# Nanobody edits against a nucleoplasmin-like domain-containing protein

The target is a nucleoplasmin-like domain-containing protein from Mesangiospermae.

Target sequence: MEFWGLEVKPGGSVKCAPGDDYIVHLSQAALGESKKAGDNAIMYVKVGDQKLAIGTLSADKYPQIQFDLVFEKEFELSHTSKAASVFFSGYKVLQPAEGDEYP

Starting nanobody (VHH), numbered sequentially along the chain: QVQLQESGGGLVQAGGSLRLSCAVSGSDFRILPSGWYRQAPGKQREFVASIFSNGYIRYRDSVKGRFTISRDNAKNTVYLQMNSLKPEDTAVYYCNAITQDLLDPGAMEEYWGQGTQVTVSS

Here is the predicted structure of the unmutated complex.
Amino acid sequence: MEFWGLEVKPGGSVKCAPGDDYIVHLSQAALGESKKAGDNAIMYVKVGDQKLAIGTLSADKYPQIQFDLVFEKEFELSHTSKAASVFFSGYKVLQPAEGDEYP
Amino acid sequence: QVQLQESGGGLVQAGGSLRLSCAVSGSDFRILPSGWYRQAPGKQREFVASIFSNGYIRYRDSVKGRFTISRDNAKNTVYLQMNSLKPEDTAVYYCNAITQDLLDPGAMEEYWGQGTQVTVSS
């Protein structure tokens, strides 16, 4: 098991590729510091052609949300706050479907 | 903390079946992924099957269609039903789980069981 995490800058997006035989578990997101009172971030994940809202962070009530999302393939994270970053974190595991090696 | 205990291993004839169980005990945790790995003498430990908390399931190709992983969240127990067993399935089978601390959800830990021997005779 390895820690996995990334920052998505205000209004930004980041592509993540788990890697061959790796599985990424997205476990939580947290809203970074914001100069905007009552700031909100709607979070999205894109896999292939599908873009889905996965939750809304708010500075006032929900600065952190937990997830239980699993990815084997490339995915892209984005959010709508123009004033704060969103920090996504979780873990990744190596689960080879073929071969004899597990590190 | 958290402890994993495997059971259900043993000696079986080729073509036979076994069901492995992995009981996960402790307080104030939830299981994220859990699964089974195996190690034959002189080989590296290899992935067999996993089940994630959201129900996502993975299998090693060589066991697909013969093995079925499942979990009972109420009992914190993970199962591996092994059918159509072959001599090449002979190994020590290890349960694995990653847990999330319910009192500190950013705290995640990986645990391994002690292993249970599975022997498939031809």

All structures and changes in binding described here are computed predictions, not laboratory measurements.

1. Editing binder Asn54 to His, Tyr56 to Asn and Ile98 to Tyr sends computed binding sharply down. In the starting design, Asn54 hydrogen-bonds to target Asp68, Tyr56 lies against target Val70 and hydrogen-bonds to target Glu72, and Ile98 touches target Met1 and Tyr91. The variant cannot be placed reliably, so its contacts are unknown, though the short Asn56 may cover less surface. The starting design remains the incumbent.

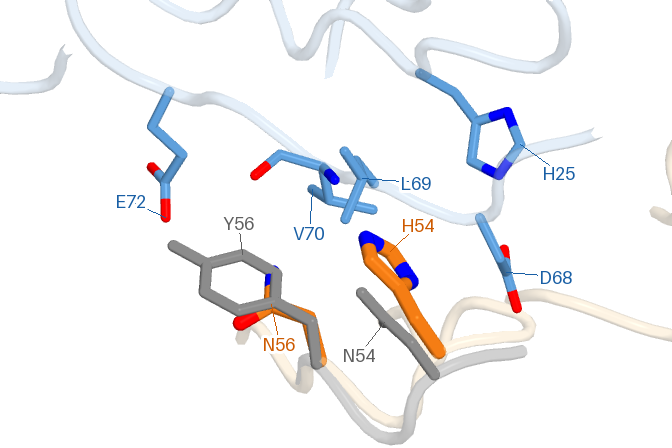
Asn54 to His and Tyr56 to Asn, overlaid on the earlier pose, with old side chains gray, new ones orange, and target residues including Asp68, Val70 and Glu72 blue. In every panel, a dashed line is a polar contact in that particular model; the discussion ignores those that don't recur across predictions.

2. With Phe52 to Leu, Asn54 to Leu and Tyr56 to Ile, the nanobody is predicted to bind far worse. The incumbent's Phe52 rests on target Ile23 and Val70, a nonpolar patch that suits a broad ring. No dependable pose emerges, but CDR2 gives up two rings and two hydrogen-bonding side chains, which aliphatic residues may replace poorly.

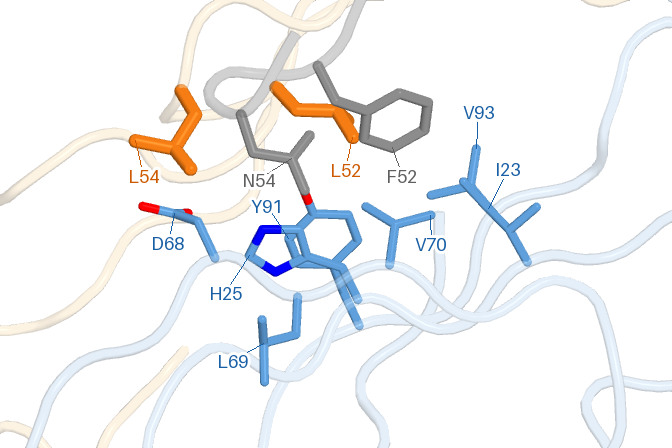
Phe52 to Leu and Asn54 to Leu beside target Ile23, Asp68 and Val70.

3. Binder edits Asn54 to Lys, Ile98 to Val and Glu110 to Tyr are expected to reduce affinity greatly. In the incumbent, Ile98 and Glu110 both touch target Met1, and Glu110 hydrogen-bonds to its backbone. The edits could disturb this site and Asn54's hold on target Asp68 at once, but the new pose is too uncertain to tell.

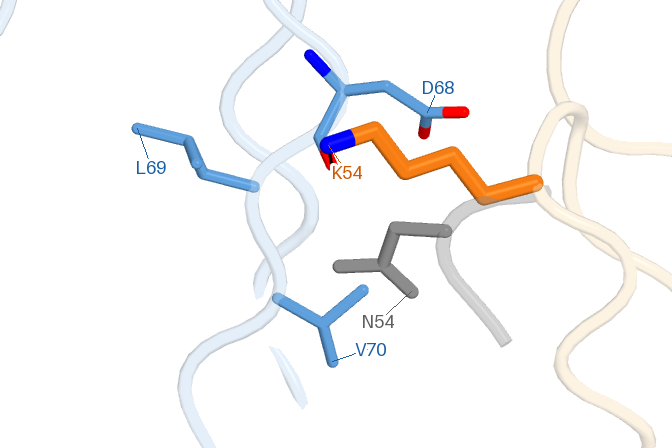
Asn54 to Lys beside target Asp68, Leu69 and Val70.

4. Pro33 to Asn, Tyr56 to Met and Gln100 to Glu in the binder are predicted to stabilize the complex greatly. Where Pro33 rested on target Tyr91, Asn33 hydrogen-bonds to target Gln95, as binder Tyr37 now does too. The flexible Met56 gives up the hydrogen bond to target Glu72 but lies across target Ile23, Val70 and Glu72. Glu100 only grazes the target, as Gln100 did.

Elsewhere, binder Ile98 reaches target Val93, and binder Asn54 trades its bond to the backbone of target Asp68 for contact with target Val70. The new hydrogen bonds and wider nonpolar contact plausibly explain the gain, though no single edit can be credited. This design becomes the incumbent, and all three edits carry forward.

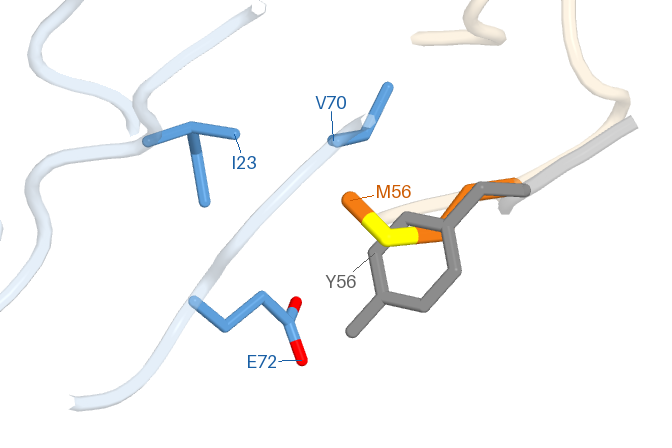
Tyr56 to Met beside target Ile23, Val70 and Glu72.

5. Computed binding falls steeply with binder Arg58 to Ile and Glu100 to Phe. The incumbent's Arg58 forms a salt bridge with target Glu72, lies along target Ile23 and Gln95, and hydrogen-bonds to the latter's backbone. Isoleucine can make neither polar interaction. Since Glu100 has little contact to lose, Arg58 is the likelier cause, although there is no reliable pose to check.

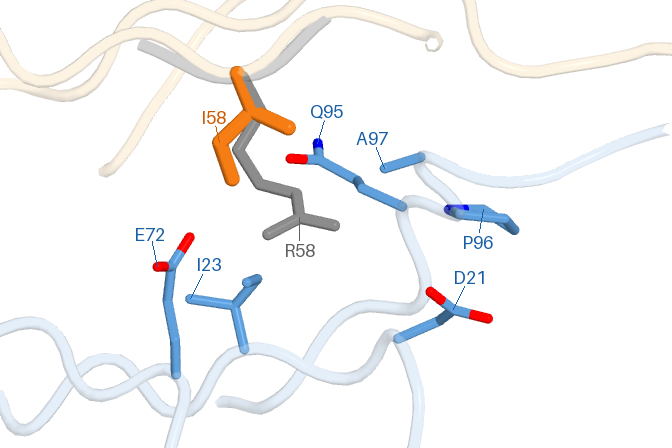
Arg58 to Ile, overlaid on the earlier pose, with target Ile23, Glu72 and Gln95.

6. A design with Ser50 to Thr, Phe52 to Ile and Asn54 to His is predicted to bind much worse. Before the edits, Ser50 hydrogen-bonds to target Gln95, while Phe52 and Asn54 both touch target Val70. Threonine keeps a hydroxyl, but like isoleucine it branches near the backbone and may fit badly here. The variant's placement is unresolved.

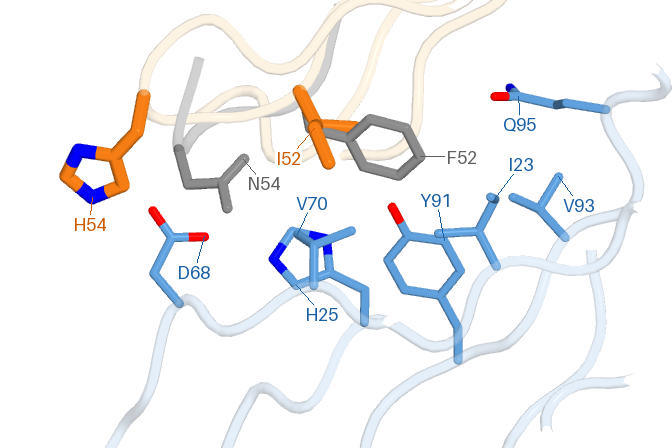
Asn54 to His and Phe52 to Ile, overlaid on the earlier pose, with target Ile23, Asp68 and Val70.

7. Changing binder Leu32 to Tyr, Asn54 to Lys and Arg58 to His is predicted to destabilize the complex severely. Leu32 sits against target His25 and Tyr91 in the incumbent, and the new contacts cannot be assigned. Histidine is shorter than arginine and mostly neutral, so it probably cannot maintain the salt bridge to target Glu72.

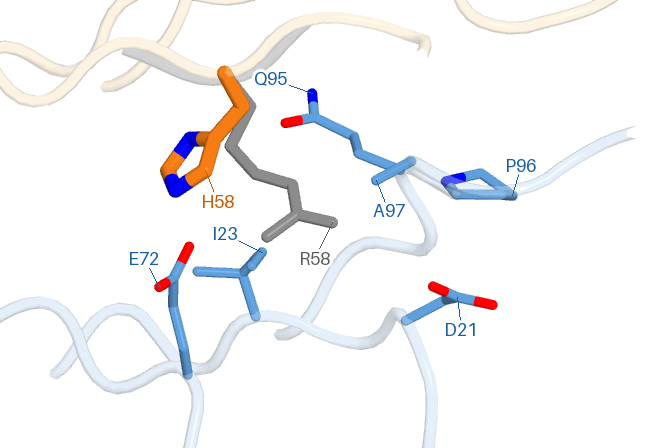
Arg58 to His, overlaid on the earlier pose, with target Ile23, Glu72 and Gln95.

8. Leu32 to Val and Asn33 to Val, both in the binder's CDR1, are expected to reduce affinity sharply. Val32 keeps leucine's contacts with target His25 and Tyr91, but Val33 cannot hydrogen-bond to target Gln95 as Asn33 did. Binder Tyr37 also loses its bond to that glutamine, and binder Ile98 leaves target Val93. The lost polar network seems the likeliest cause, and new packing by binder Phe52 and Met108 does not compensate.

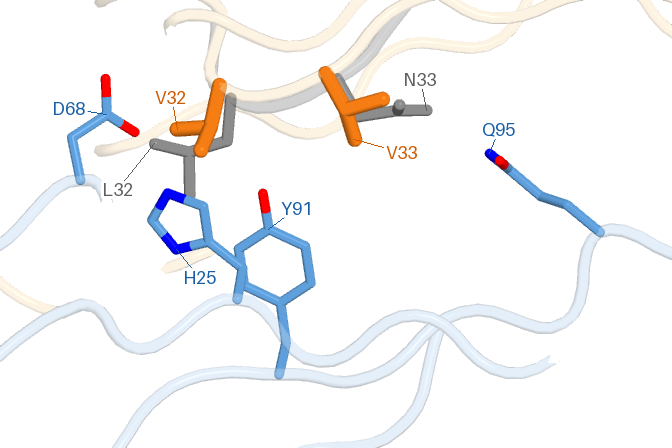
Leu32 to Val and Asn33 to Val beside target His25, Tyr91 and Gln95.

9. With binder Phe52 to Thr, Met56 to Gln and Met108 to Leu, computed binding goes down. Thr52 and Gln56 touch only target Val70, and both lose target Ile23. Leu108 keeps target Gly90 and Tyr91 but not target Phe3, while binder Asn33 switches its hydrogen bond from target Gln95 to target Tyr91. Thinner coverage of nonpolar surface may account for the decline.

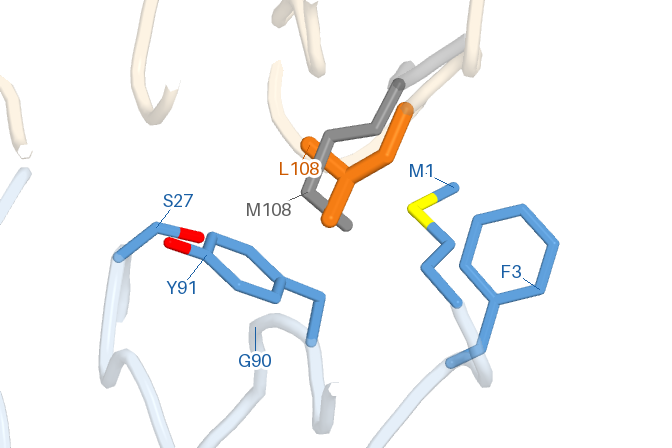
Met108 to Leu beside target Phe3, Gly90 and Tyr91.

10. The nanobody is predicted to bind far worse after Ser34 to Asn, Arg58 to Lys and Met108 to Ile. It adopts a different pose, with Lys58 forming a salt bridge to target Asp60 and Ile108 meeting target Tyr62 and Ile65. Binder position 34 has no consistent contact before or after. Positive charge alone may be insufficient at binder position 58, though the other edits could also drive the move.

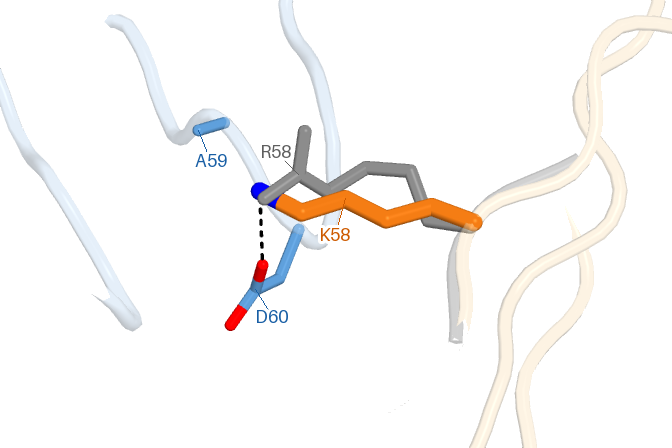
Arg58 to Lys, with the earlier binder overlaid on the new pose, beside target Ala59 and Asp60.

11. Binder Asn33 to Leu and Arg58 to Asn are predicted to destabilize the complex greatly. Both original residues hydrogen-bond to target Gln95. The variant has no trustworthy pose, but leucine's side chain cannot form such a bond, and Asn58 is uncharged and probably too short to span target Glu72 and Gln95.

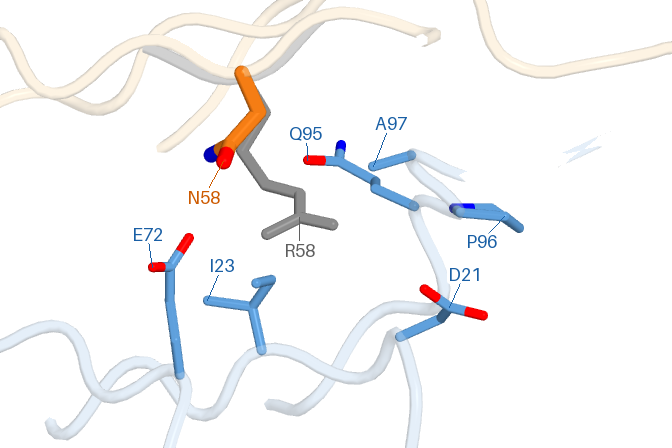
Arg58 to Asn, overlaid on the earlier pose, with target Ile23, Glu72 and Gln95.

12. A large drop in computed binding follows binder Phe52 to Leu and Met108 to Pro. The pose shifts: Leu52 keeps target Val70 but exchanges target Ile23 for His25, and Pro108 keeps target Tyr91 but exchanges target Phe3 and Gly90 for Met1. Binder Tyr37 loses its bond to target Gln95. Either the missing ring or proline's constraint on the CDR3 backbone could unseat the nanobody.

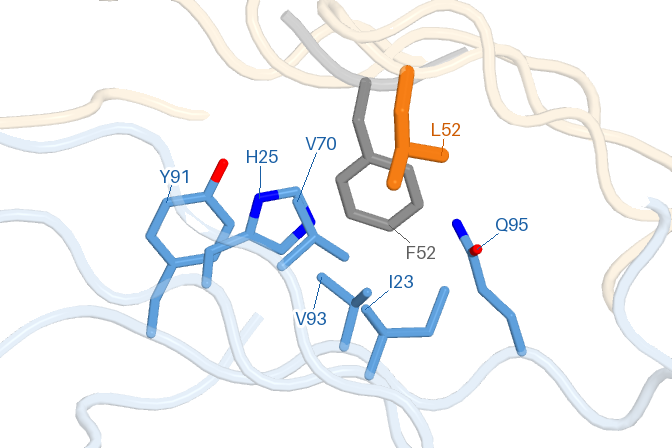
Phe52 to Leu beside target Ile23, His25 and Val70.

13. Together, binder Leu32 to Trp, Asn33 to Leu and Phe52 to Leu are expected to reduce affinity. Leu52 only brushes target Val70, and Leu33 touches target Val93 in place of bonding to target Gln95. Binder Tyr37 and Ser53 also lose their hydrogen bonds to the target. The large Trp32 spreads over target His25, Val70 and Val93, perhaps partly replacing the lost ring and limiting the damage.

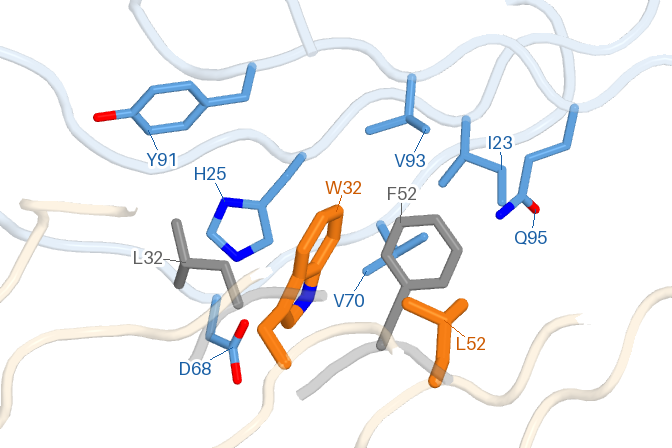
Leu32 to Trp and Phe52 to Leu beside target His25, Val70 and Val93.

14. A design carrying Leu32 to Phe, Phe52 to Lys and Arg58 to Trp is predicted to bind much worse. Its position on the target is uncertain. In the incumbent's pose, Lys52 would bring a charge to nonpolar target Ile23 and Val70, while Trp58 would remove the charge paired with target Glu72. Both are plausible mismatches.

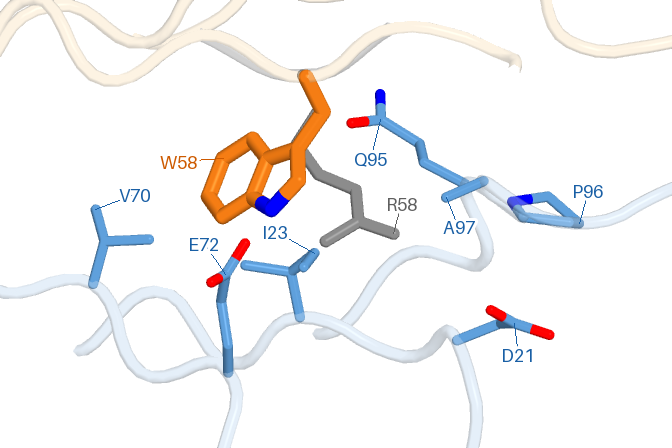
Arg58 to Trp, overlaid on the earlier pose, with target Ile23, Glu72 and Gln95.

15. Computed binding goes far down with binder Arg58 to Leu, Ile98 to Leu and Pro105 to Ser. The incumbent's Ile98 fits against target Met1, Tyr91 and Val93, and its Pro105 touches target Gln66. Without a credible new pose, any effect of reshaping CDR3 cannot be separated from the loss of arginine's polar contacts.

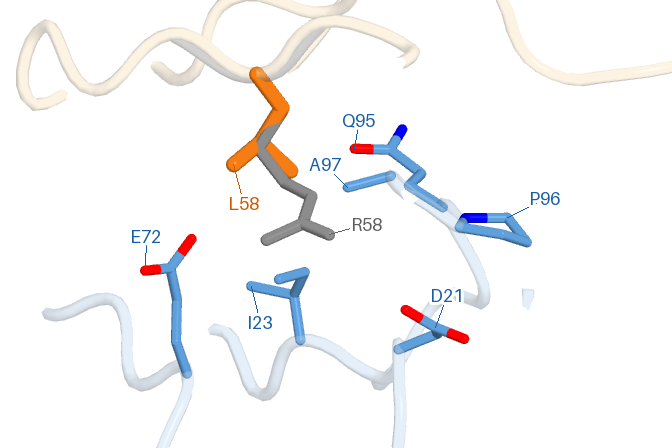
Arg58 to Leu, overlaid on the earlier pose, with target Ile23, Glu72 and Gln95.

16. Editing binder Arg30 to Lys and Met108 to Ile is expected to enhance affinity. Arg30 formed a salt bridge with target Asp68, which Lys30 hardly reaches. Ile108 keeps target Gly90 and Tyr91 and exchanges target Phe3 for Met1. The less flexible isoleucine may suit this nonpolar patch, but the contacts do not clearly explain the gain, and neither edit is tested alone. Both carry forward in the new incumbent.

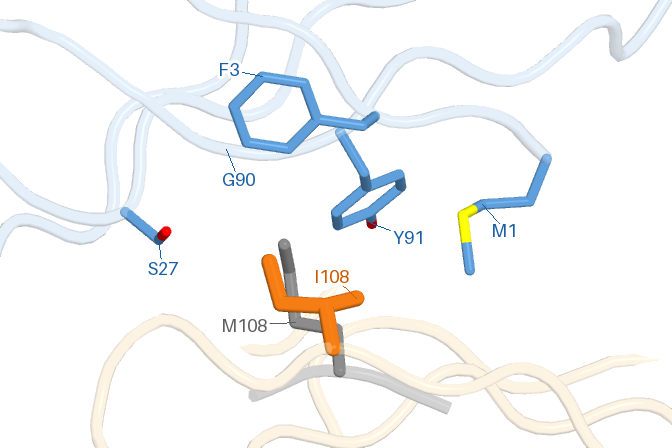
Met108 to Ile beside target Met1, Phe3, Gly90 and Tyr91.

17. Arg58 to Ser, Ile98 to Tyr and Pro105 to Gln in the binder are predicted to destabilize the complex severely. No pose is well supported. Serine cannot replace the salt bridge to target Glu72, and tyrosine may crowd the space Ile98 fills beside target Met1, Tyr91 and Val93. The incumbent's Pro105 only skims target Gln28 and Gln66.

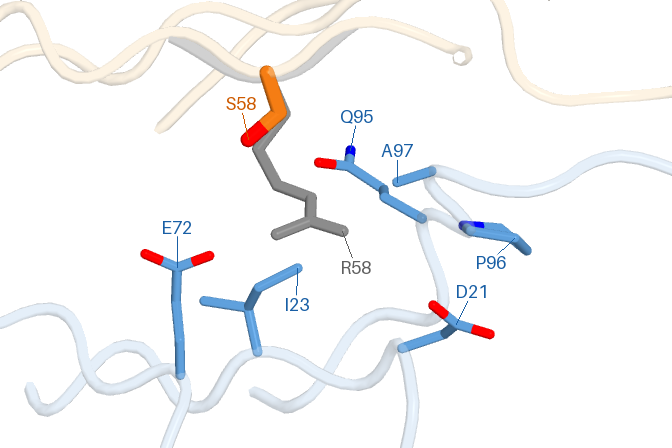
Arg58 to Ser, overlaid on the earlier pose, with target Ile23, Glu72 and Gln95.

18. With Ile108 to Val and Glu110 to Val, the nanobody is predicted to bind worse. The shorter Val108 retains target Met1 and Tyr91 but loses target Gly90. Val110 still touches target Met1, without glutamate's hydrogen bond to its backbone. Either loss could explain the result, and the incumbent stands.

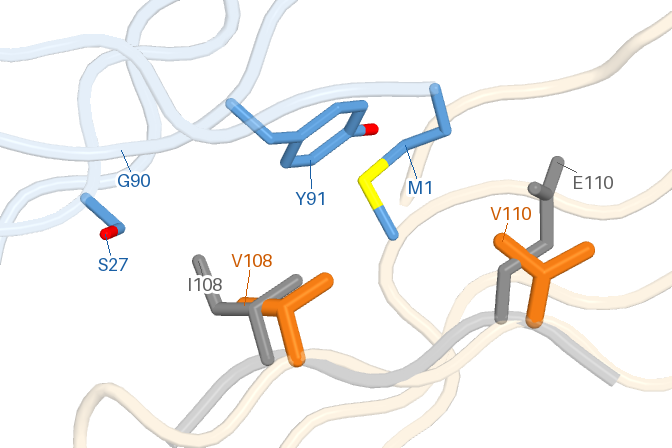
Ile108 to Val and Glu110 to Val beside target Met1, Gly90 and Tyr91.

The best design overall is design 16, which has a confidently modelled interface and is predicted to bind far better than the start. It carries Arg30 to Lys, Pro33 to Asn, Tyr56 to Met, Gln100 to Glu and Met108 to Ile.

Final sequence: QVQLQESGGGLVQAGGSLRLSCAVSGSDFKILNSGWYRQAPGKQREFVASIFSNGMIRYRDSVKGRFTISRDNAKNTVYLQMNSLKPEDTAVYYCNAITEDLLDPGAIEEYWGQGTQVTVSS

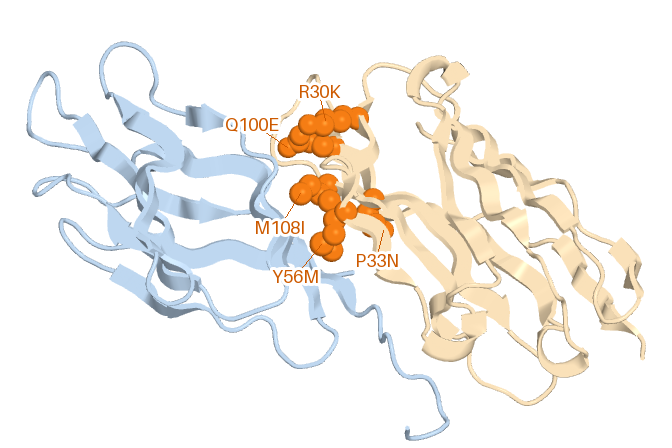
The whole final complex, with the target pale blue, the binder pale orange and side chains that differ from the start as orange spheres.

Against this target, the predictions favor a binder that covers two nonpolar patches. Target Ile23 and Val70 suit the aromatic Phe52 and flexible Met56 of CDR2. The surface around target Met1 and Tyr91 suits the branched Ile98 and Ile108 of CDR3. Binder Leu32 adds contact with target His25 and Tyr91.

They also favor specific polar partners around those patches. Binder Asn33, Tyr37 and Ser50 offer an amide and two hydroxyls to target Gln95, and the long, positive Arg58 links that residue's backbone to target Glu72. Binder Ser53 and the backbone of Asn54 hold target Asp68, while binder Glu110 bonds to the backbone of target Met1. In the framework, the unedited Phe47, Arg60 and Asp61 meet the target loop from Gln95 to Gly99.

The predictions argue against replacing binder Arg58, even with lysine, removing the ring at Phe52, substituting Asn54 or Ile98, or putting valine or leucine at position 33. Every design that does so has lower computed binding, although each includes other edits, so the individual effects remain inferences. The salt bridge from binder position 30 to target Asp68, by contrast, appears dispensable.